# A minibinder against an Entamoeba START domain-containing protein

We begin with a 66-residue minibinder made of three helices. It sits against a START domain-containing protein from Entamoeba, covering some of the target's loops and part of a neighbouring helix. All the structures and binding effects we will discuss are computed predictions, not measurements.

Here is the target: MLSSTITEFREYCLNNDEWQECLKDEIQTEYMRATKNNSVVSLKVISNDFKAFEPKEVYESICDPEFHKEWDPYLISWTVIDKKNEQTNVIRMLFKVPVITNREFVFDCETCCNERDGCEEYFIRFESTDSDKYPVSEGYVRGSIGLSGYLIRKENNQTVLYCIGNSDIGGVVPKWIVNNMAKSTVPTMLKGLREKLPKYKEWKNKQNEKK

And here is the starting design: MSELRRQIREGFALVEGDIKPQSQAIVKRLMAEHAEVFAAPPSDKTLEERLGEWFSFVVREVAREQ

Predicted starting complex, target first:
């Protein structure tokens, strides 16, 4: 059974009614949606660039904190700092930002697998909910993560990846900087993942041998 | 054009304390020397697109000088 938060996230991924398509090519479609405060834009990317991989492979590569550093050049660290329940950890992400002070984000990371219509669906949901409980890292500015994450599943026997990005980098930063960073972050991140993913199993085996 | 320069200047003033120390002098120089380069030709781009191009330029120049 899907939690209510995952059920809502699933609808957010699959329902395009309040999303505006802003770019489409052979491998992906990008959508934008204004948030309620209109200061931070949500970006949704629906990608067919992962059809050579099974949904579980893609899911595992995204969930591996050490592999994140291989494909996201701006990630400094990804640390589990608390556990809310079996499906939800609290993550502190330290993030390198060009020019301005580096950012940190504290957010819930909820993961689950669900079978739907004979196909497995994998969910990774991010959202900052209780971040005020955790002290800000020295030398960082605290941002926040709006409803974000991944859905990976098969559609027409091919792996499709949904990615939603929504982040507020905090501080007093002009909207044009925030929006420029937001529009480029998710596509850049997905490109990095796609480039590194073919080597994930080999990379992982080497990491396990070092233990 | 004057609006692009004004937004860059106002944006810099808002974030001045949030700019990494090693980047502050570079950003200040780029604002003085290169804002007009991005403002010069007529364009069908929106103000936000022009600001994004300027920001990308600053990021590249800061990285190059590091």
């Amino acid at each position: 059974m899907l939690s209510s938060t995952i059920t809502e996230f699933r609808e957010y991924c699959l329902n395009n009614d309040e999303w505006q398509e802003c770019l489409k090519d052979e491998i992906q479609t990008e959508y934008m949606r204004a948030t309620k405060n209109n200061s931070v834009v949500s970006l949704k990317v629906i990608s067919n660039d992962f059809k050579a991989f099974e949904p579980k492979e893609v899911y595992e590569s995204i969930c591996d904190p050490e592999f994140h550093k291989e494909w996201d050049p701006y990630l400094i660290s990804w640390t589990v700092i608390d556990k809310k329940n079996e499906q939800t950890n609290v993550i502190r992400m330290l993030f390198k930002v060009p020019v301005i002070t580096n950012r940190e984000f504290v957010f819930d990371c909820e993961t689950c697998c669900n079978e739907r219509d004979g196909c497995e669906e994998y969910f990774i949901r991010f959202e900052s909910t209780d971040s005020d409980k955790y002290p800000v890292s020295e030398g960082y500015v605290r941002g926040s993560i709006g409803l974000s994450g991944y859905l990976i599943r098969k559609e027409n026997n091919q792996t499709v990846l949904y990615c939603i990005g929504n982040s507020d980098i905090g501080g007093v930063v002009p909207k044009w900087i925030v929006n420029n960073m937001a529009k480029s972050t998710v596509p850049t991140m997905l490109k990095g993942l796609r480039e590194k993913l073919p080597k994930y199993k080999e990379w992982k085996n080497k990491q396990n041998e070092k233990k | 054009m004057s609006e692009l320069r004004r937004q860059i200047r106002e944006g810099f003033a808002l974030v001045e304390g949030d700019i990494k120390p090693q980047s502050q002098a570079i950003v200040k120089r780029l604002m003085a020397e290169h804002a007009e380069v991005f403002a010069a030709p007529p364009s069908d781009k929106t103000l936000e697109e022009r600001l994004g191009e300027w920001f990308s330029f600053v990021v590249r120049e800061v990285a190059r000088e590091q």

The binder holds two parts of the target. D18, in helix 1, and K20, in the loop that follows, make hydrogen bonds along the target stretch from V97 to R103. Helix 3 lays L51, W54 and F55 against the target's W176, and V59 and V62 against its P98 and V99. Meanwhile, the binder's L14 and V15 rest on target V172 and V173.

Every mutation is in the binder, and any residue numbered above 66 belongs to the target. We compare each design with its parent, meaning the best design so far.

1. A note on S23N: predicted binding goes up. The serine, in helix 2, only grazes the target's V99, whereas asparagine makes a hydrogen bond to that residue's backbone. The longer side chain probably reaches a polar group that serine cannot. We carry S23N forward.

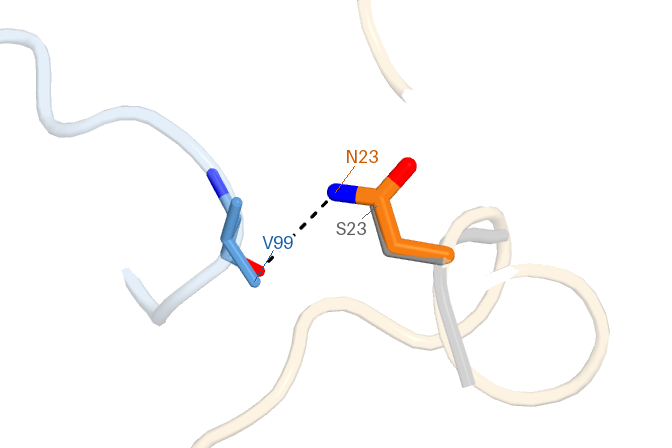
S23N beside target V99, with the old side chain in gray, the new one in orange and the target in blue. Dashes in these pictures mark polar contacts in a single prediction; only those that persist from model to model count as bonds in the text.

2. The D18Y design's computed affinity is, it seems, far lower than the parent's. Aspartate forms hydrogen bonds with the target's T101 and a salt bridge with R103. With tyrosine, the binder cannot be placed reliably, so we have no new contacts to inspect. Lost charge and added bulk are both possible causes.

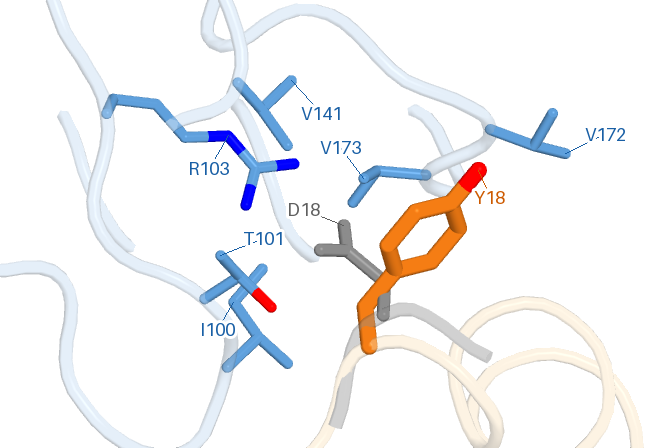
D18Y among target residues including I100, T101, R103 and V141.

3. Should we make D18A, recognition of the target is expected to deteriorate sharply. Again, no dependable binding arrangement emerges. Alanine is small, so bulk cannot explain both results. More likely, the site needs the carboxylate that pairs with the target's R103 and accepts hydrogen bonds from T101.

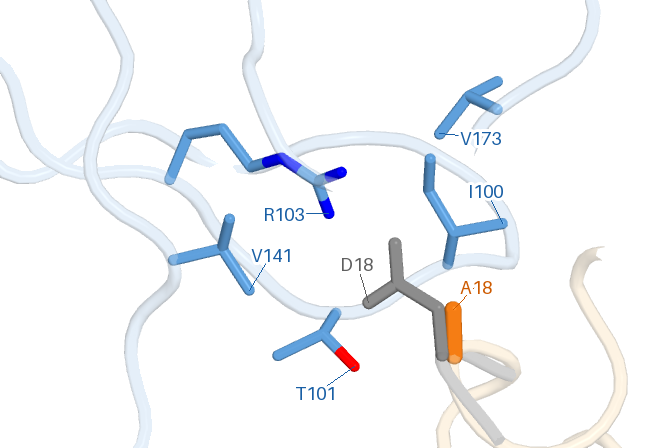
D18A with target I100, T101, R103, V141 and V173.

4. As for I8F, the modelled binder ends up binding worse. Isoleucine, in helix 1, just brushes the target's W176, and phenylalanine finds no lasting contact. Elsewhere, binder I19 gains contact with V99 and binder E48 with W176, so the contacts do not readily explain the drop.

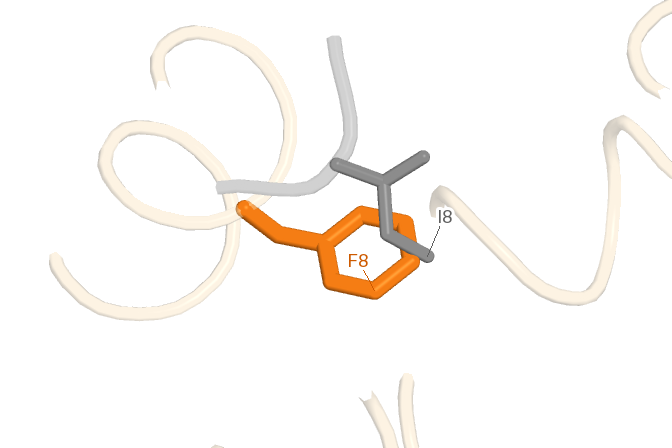
I8F, with the old binder laid onto the new pose and no target residue near enough to draw.

5. The binder bearing E48Q and F55S is predicted to engage the target far less tightly than the parent does. Both positions lie in helix 3. In the parent, E48 hardly reaches the target's N179, while F55 nestles against W176, I177, N180 and M181. The new design has no trustworthy placement. We might suspect the loss of the aromatic ring, but we cannot separate the two mutations.

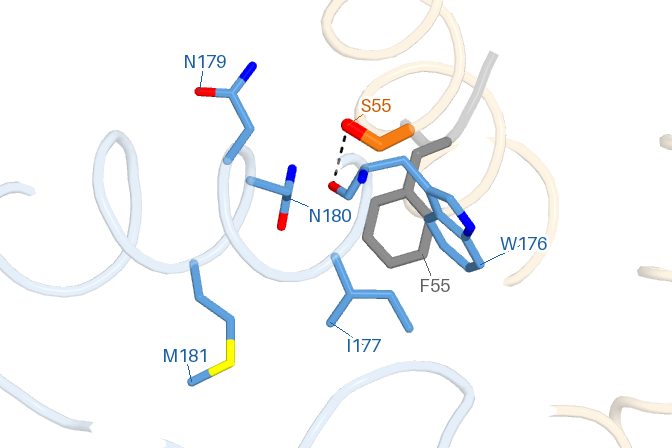
F55S facing target W176, I177, N179, N180 and M181.

6. A note on K20V: predicted binding goes down. Lysine stretches along the target's V99, I100 and T101, making hydrogen bonds to N102 and the backbone of V97. Valine keeps only the main-chain hydrogen bond with V99, presumably because it lacks the length and the polar tip. Binder I19 gains contact with V99, and E48 a salt bridge to target K183, without making up the difference.

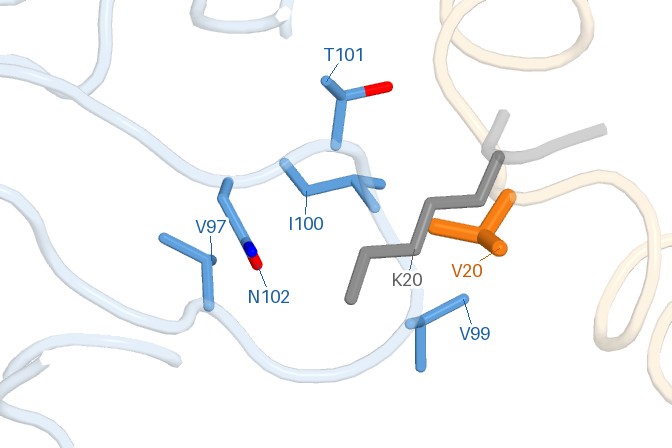
K20V alongside target V97, V99, I100, T101 and N102.

7. Seemingly, the F55I design's computed affinity is about the same as the parent's. Isoleucine still meets the target's W176, I177 and N180 but gives up M181, and binder E48 picks up a salt bridge to K183. In this parent, a smaller hydrophobic side chain appears to be enough. With no gain, we keep phenylalanine.

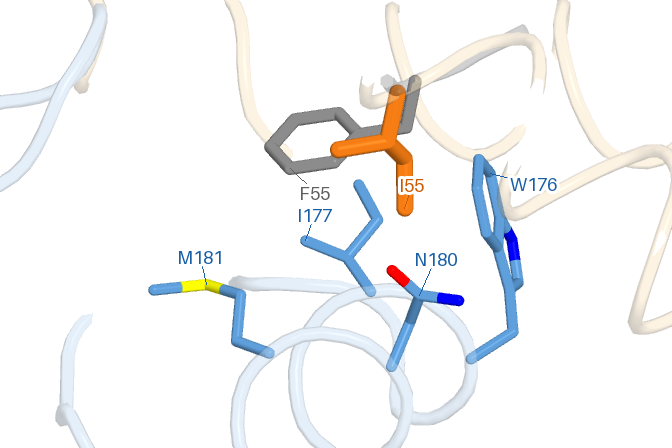
F55I against target W176, I177, N180 and M181.

8. Should we make V15I, recognition of the target is expected to improve. Valine, in helix 1, touches the target's V173, and isoleucine reaches I100 as well. Its extra carbon plausibly fills a hydrophobic gap between the two target loops. Binder D18 now also leans on I100, F55 reaches V99, and the G52 backbone makes a hydrogen bond to N180, although V62 lets go of V99. V15I joins S23N in the parent.

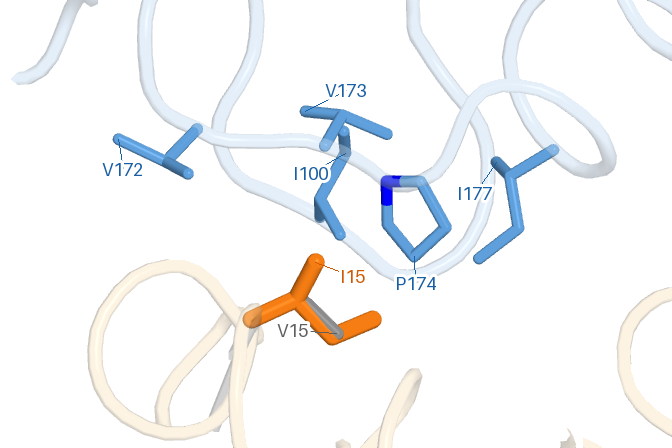
V15I amid target I100, V172, V173, P174 and I177.

9. As for I19M with L51V, the binder ends up with much weaker predicted binding. Position 19, in the loop, still touches the target's V99, and position 51, in helix 3, still touches W176. Binder I15 gains I177, but the hydrogen bonds from E48 to N179 and from G52 to N180 disappear. Helix 3 may sit differently, though we cannot assign that to either mutation.

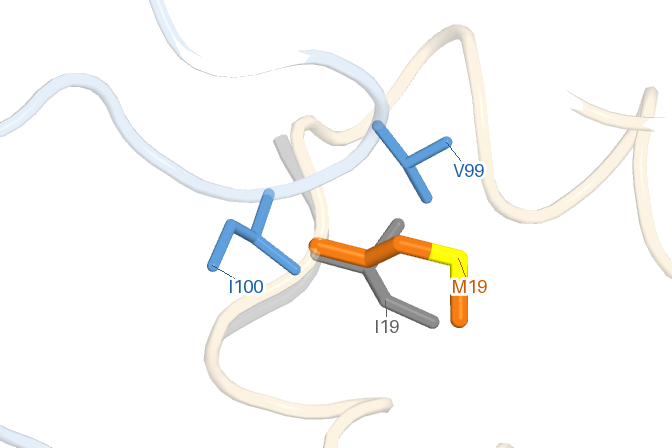
I19M next to target V99 and I100.

10. The binder bearing K20R is modelled as engaging the target less tightly than the parent does. Arginine keeps lysine's hydrogen bonds and adds one to the backbone of target I100, yet no longer lies against T101. Helix 3 also loses its hydrogen bonds to N179 and N180, and F55 parts from V99. A positive charge alone seems insufficient, and lysine's slimmer tip may fit better.

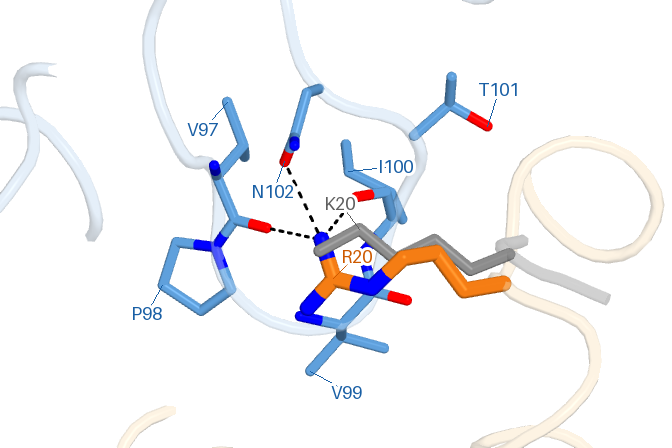
K20R along the target loop from V97 to N102.

11. A note on Q7W with K20Y: predicted binding goes down steeply. In the parent, Q7 of helix 1 only skims the target's W176, whereas K20 is closely engaged with the loop from V97 to N102. The new complex is too uncertain for us to read its contacts. Losing lysine is a reasonable suspect, given the valine and arginine results, but the tryptophan may contribute too.

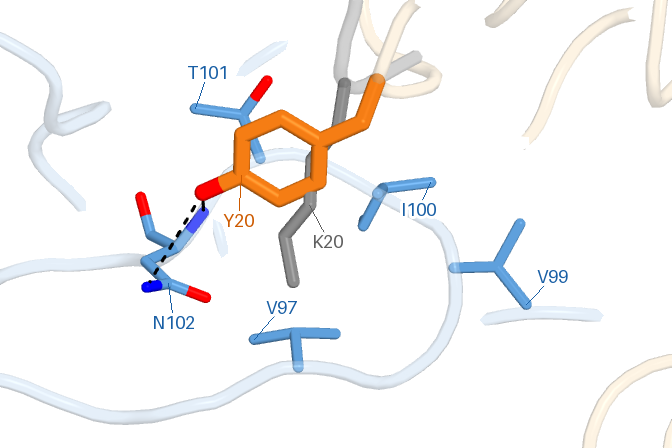
K20Y with target V97, V99, I100, T101 and N102.

12. The N23R design's computed affinity appears far lower than the parent's. Asparagine's hydrogen bond to the backbone of target V99 is gone, and arginine makes only glancing contact there. Taken with the serine we started from, this suggests that the position needs a polar group at a particular distance, with serine too short and arginine too long.

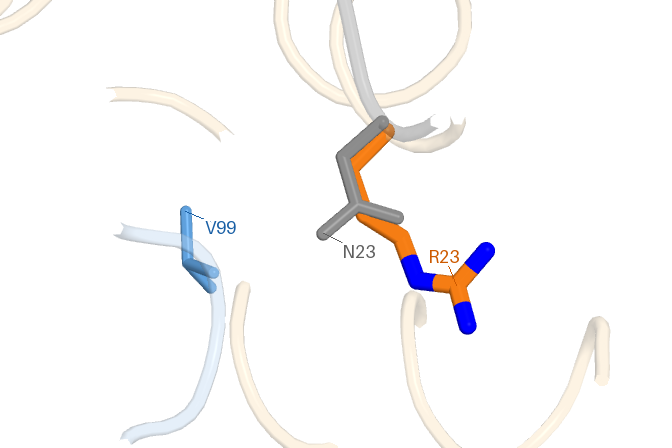
N23R beside target V99.

13. Should we make G52L, recognition of the target is expected to deteriorate greatly. Glycine, in helix 3, offers a backbone hydrogen bond to the target's N180, and leucine replaces it with side-chain contact to W176 and N180. Helix 3 gains further contact with W176 and V99, but binder F12 leaves W176, I15 leaves I100, and E48 loses its hydrogen bond to N179. Glycine probably permits a close approach that leucine obstructs.

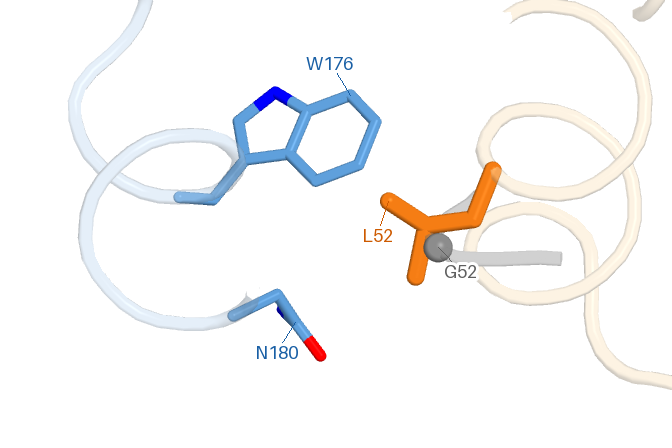
G52L facing target W176 and N180.

14. As for F55I, now in a parent carrying V15I, the modelled binder ends up binding far worse. Here phenylalanine spans the target's V99, W176, I177, N180 and M181, and isoleucine misses both V99 and M181. Binder F12 loses W176, while I15 and D18 lose I100. New contacts from E48 to K183 and from V62 to V99 do not compensate. Recall that this mutation is about neutral in design 7. The two parents differ only by V15I, so the fit at position 55 appears to depend on position 15.

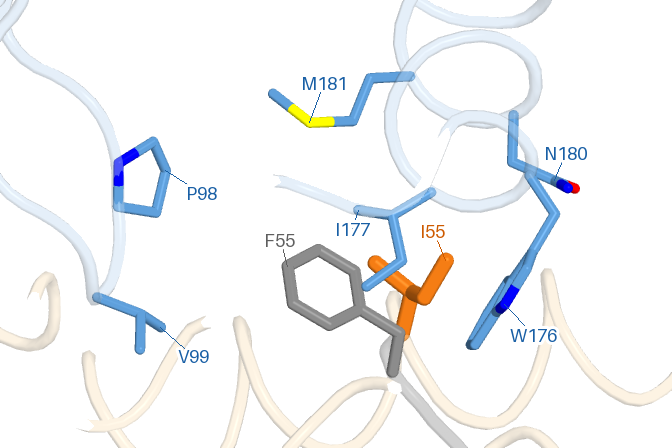
F55I among target P98, V99, W176, I177, N180 and M181.

15. The binder bearing K20V, also now alongside V15I, is predicted to engage the target less tightly than the parent does. Valine touches only the target's T101 and retains none of lysine's hydrogen bonds. Binder G52 also loses its bond to N180, and F55 its contact with V99. The preference for lysine holds in both parents, probably for its reach along the loop.

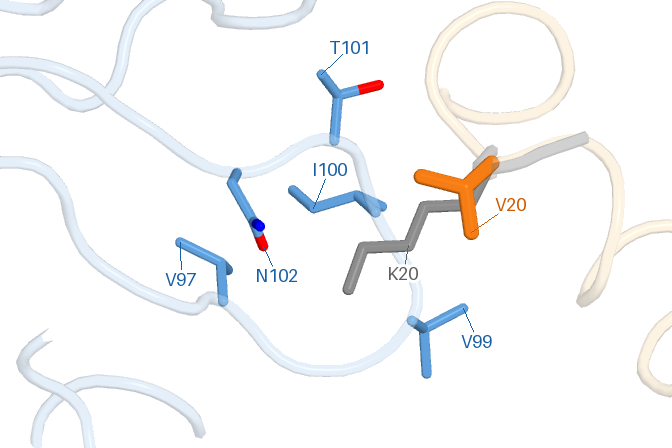
K20V near target V97, V99, I100, T101 and N102.

16. A note on L14V with L51V: predicted binding goes down a long way. Position 14, in helix 1, keeps the target's V172 and adds P174, while position 51 stays on W176. Binder V59 and V62 gain V99, but F12 loses W176, and I15 and D18 lose I100. Valine is shorter than leucine and less suited to a helix, which could matter at either position. Design 9 shares L51V, but we do not see that mutation alone in either design.

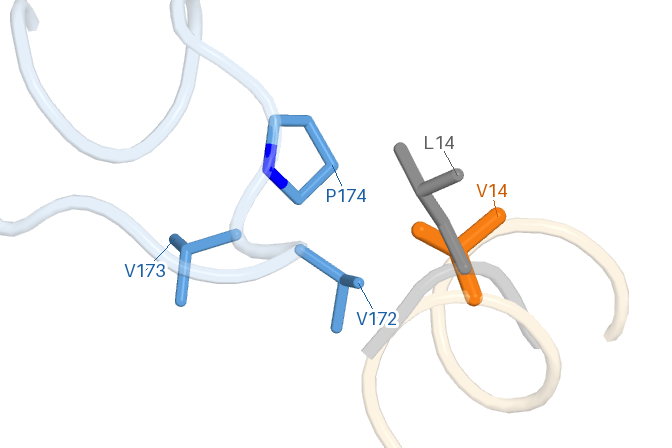
L14V beside target V172, V173 and P174.

17. With F12I and F55W together, the computed affinity is seemingly higher than the parent's. In helix 1, F12 touches the target's W176, while isoleucine has no stable target contact. Tryptophan at 55 keeps all of phenylalanine's partners: V99, W176, I177, N180 and M181. Binder V62 regains V99, although I15 and D18 lose contact with I100. The larger ring may cover the same patch more fully, but the credit belongs to the pair, and we carry both forward.

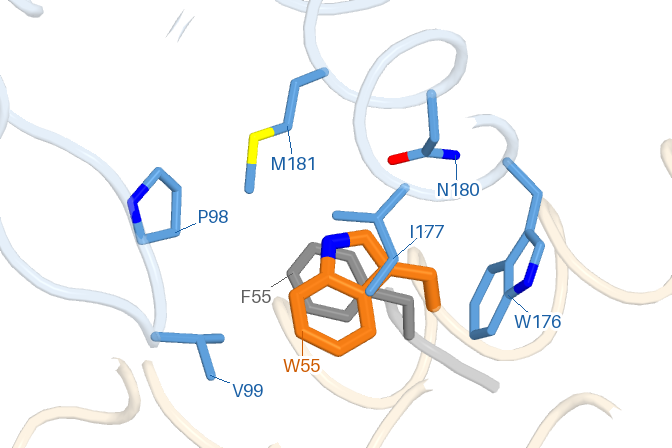
F55W against target P98, V99, W176, I177, N180 and M181.

18. Should we make L51F, recognition of the target is expected to deteriorate severely. Phenylalanine keeps leucine's contact with target W176 and adds I177, and binder W55 gains I100. However, W54 comes off W176, E48 loses its hydrogen bond to N179, and the D18 side chain loses its bond to the T101 backbone. The ring may crowd this spot and shift the rest of the interface.

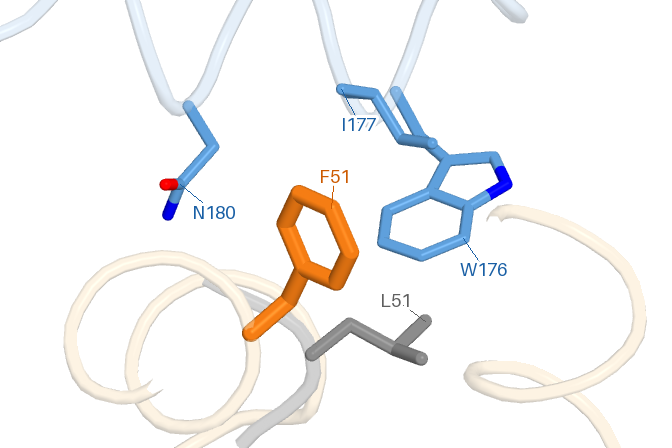
L51F next to target W176, I177 and N180.

The best design overall is therefore design 17, which carries F12I, V15I, S23N and F55W. It is predicted to bind far better than the starting design, and its interface is modelled with confidence.

Here is its sequence: MSELRRQIREGIALIEGDIKPQNQAIVKRLMAEHAEVFAAPPSDKTLEERLGEWWSFVVREVAREQ

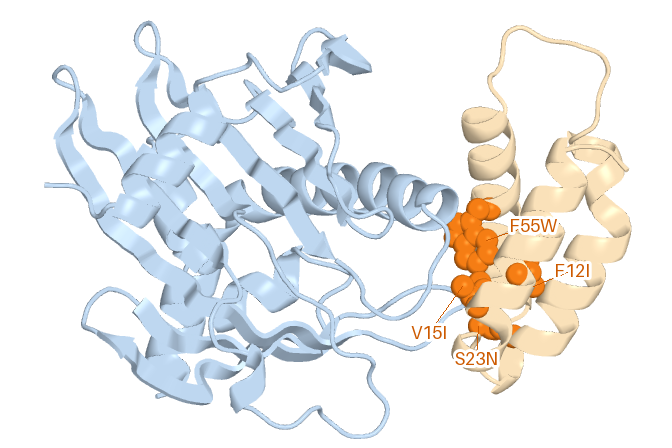
The whole final complex, with the target in pale blue, the binder in pale orange and the side chains that differ from the start as orange spheres.

So what does this target want from a binder? Along the target stretch from V97 to R103, the predictions favor closely matched polar side chains. These are aspartate at binder position 18 for T101 and R103, lysine at 20 to lie along the loop, and asparagine at 23 to reach the V99 backbone.

Around the target's W176 and the nearby loops, they favor hydrophobic side chains of the appropriate size. That means isoleucine at binder position 15 against V173, and a large aromatic ring at 55 spanning from V99 to the target helix, best here as tryptophan paired with isoleucine at 12. Leucine at 51 sits on W176 beside the unchanged W54, and glycine at 52 lets the backbone approach N180.

The predictions argue against removing the charge at 18, replacing lysine at 20 even with arginine, putting arginine at 23, or adding bulk at 8, 51 or 52. Valine at 51 and serine at 55 also deserve caution, though each appears only alongside another mutation. And a substitution that is tolerated in one parent, such as isoleucine at 55, needs checking again once the interface around it changes.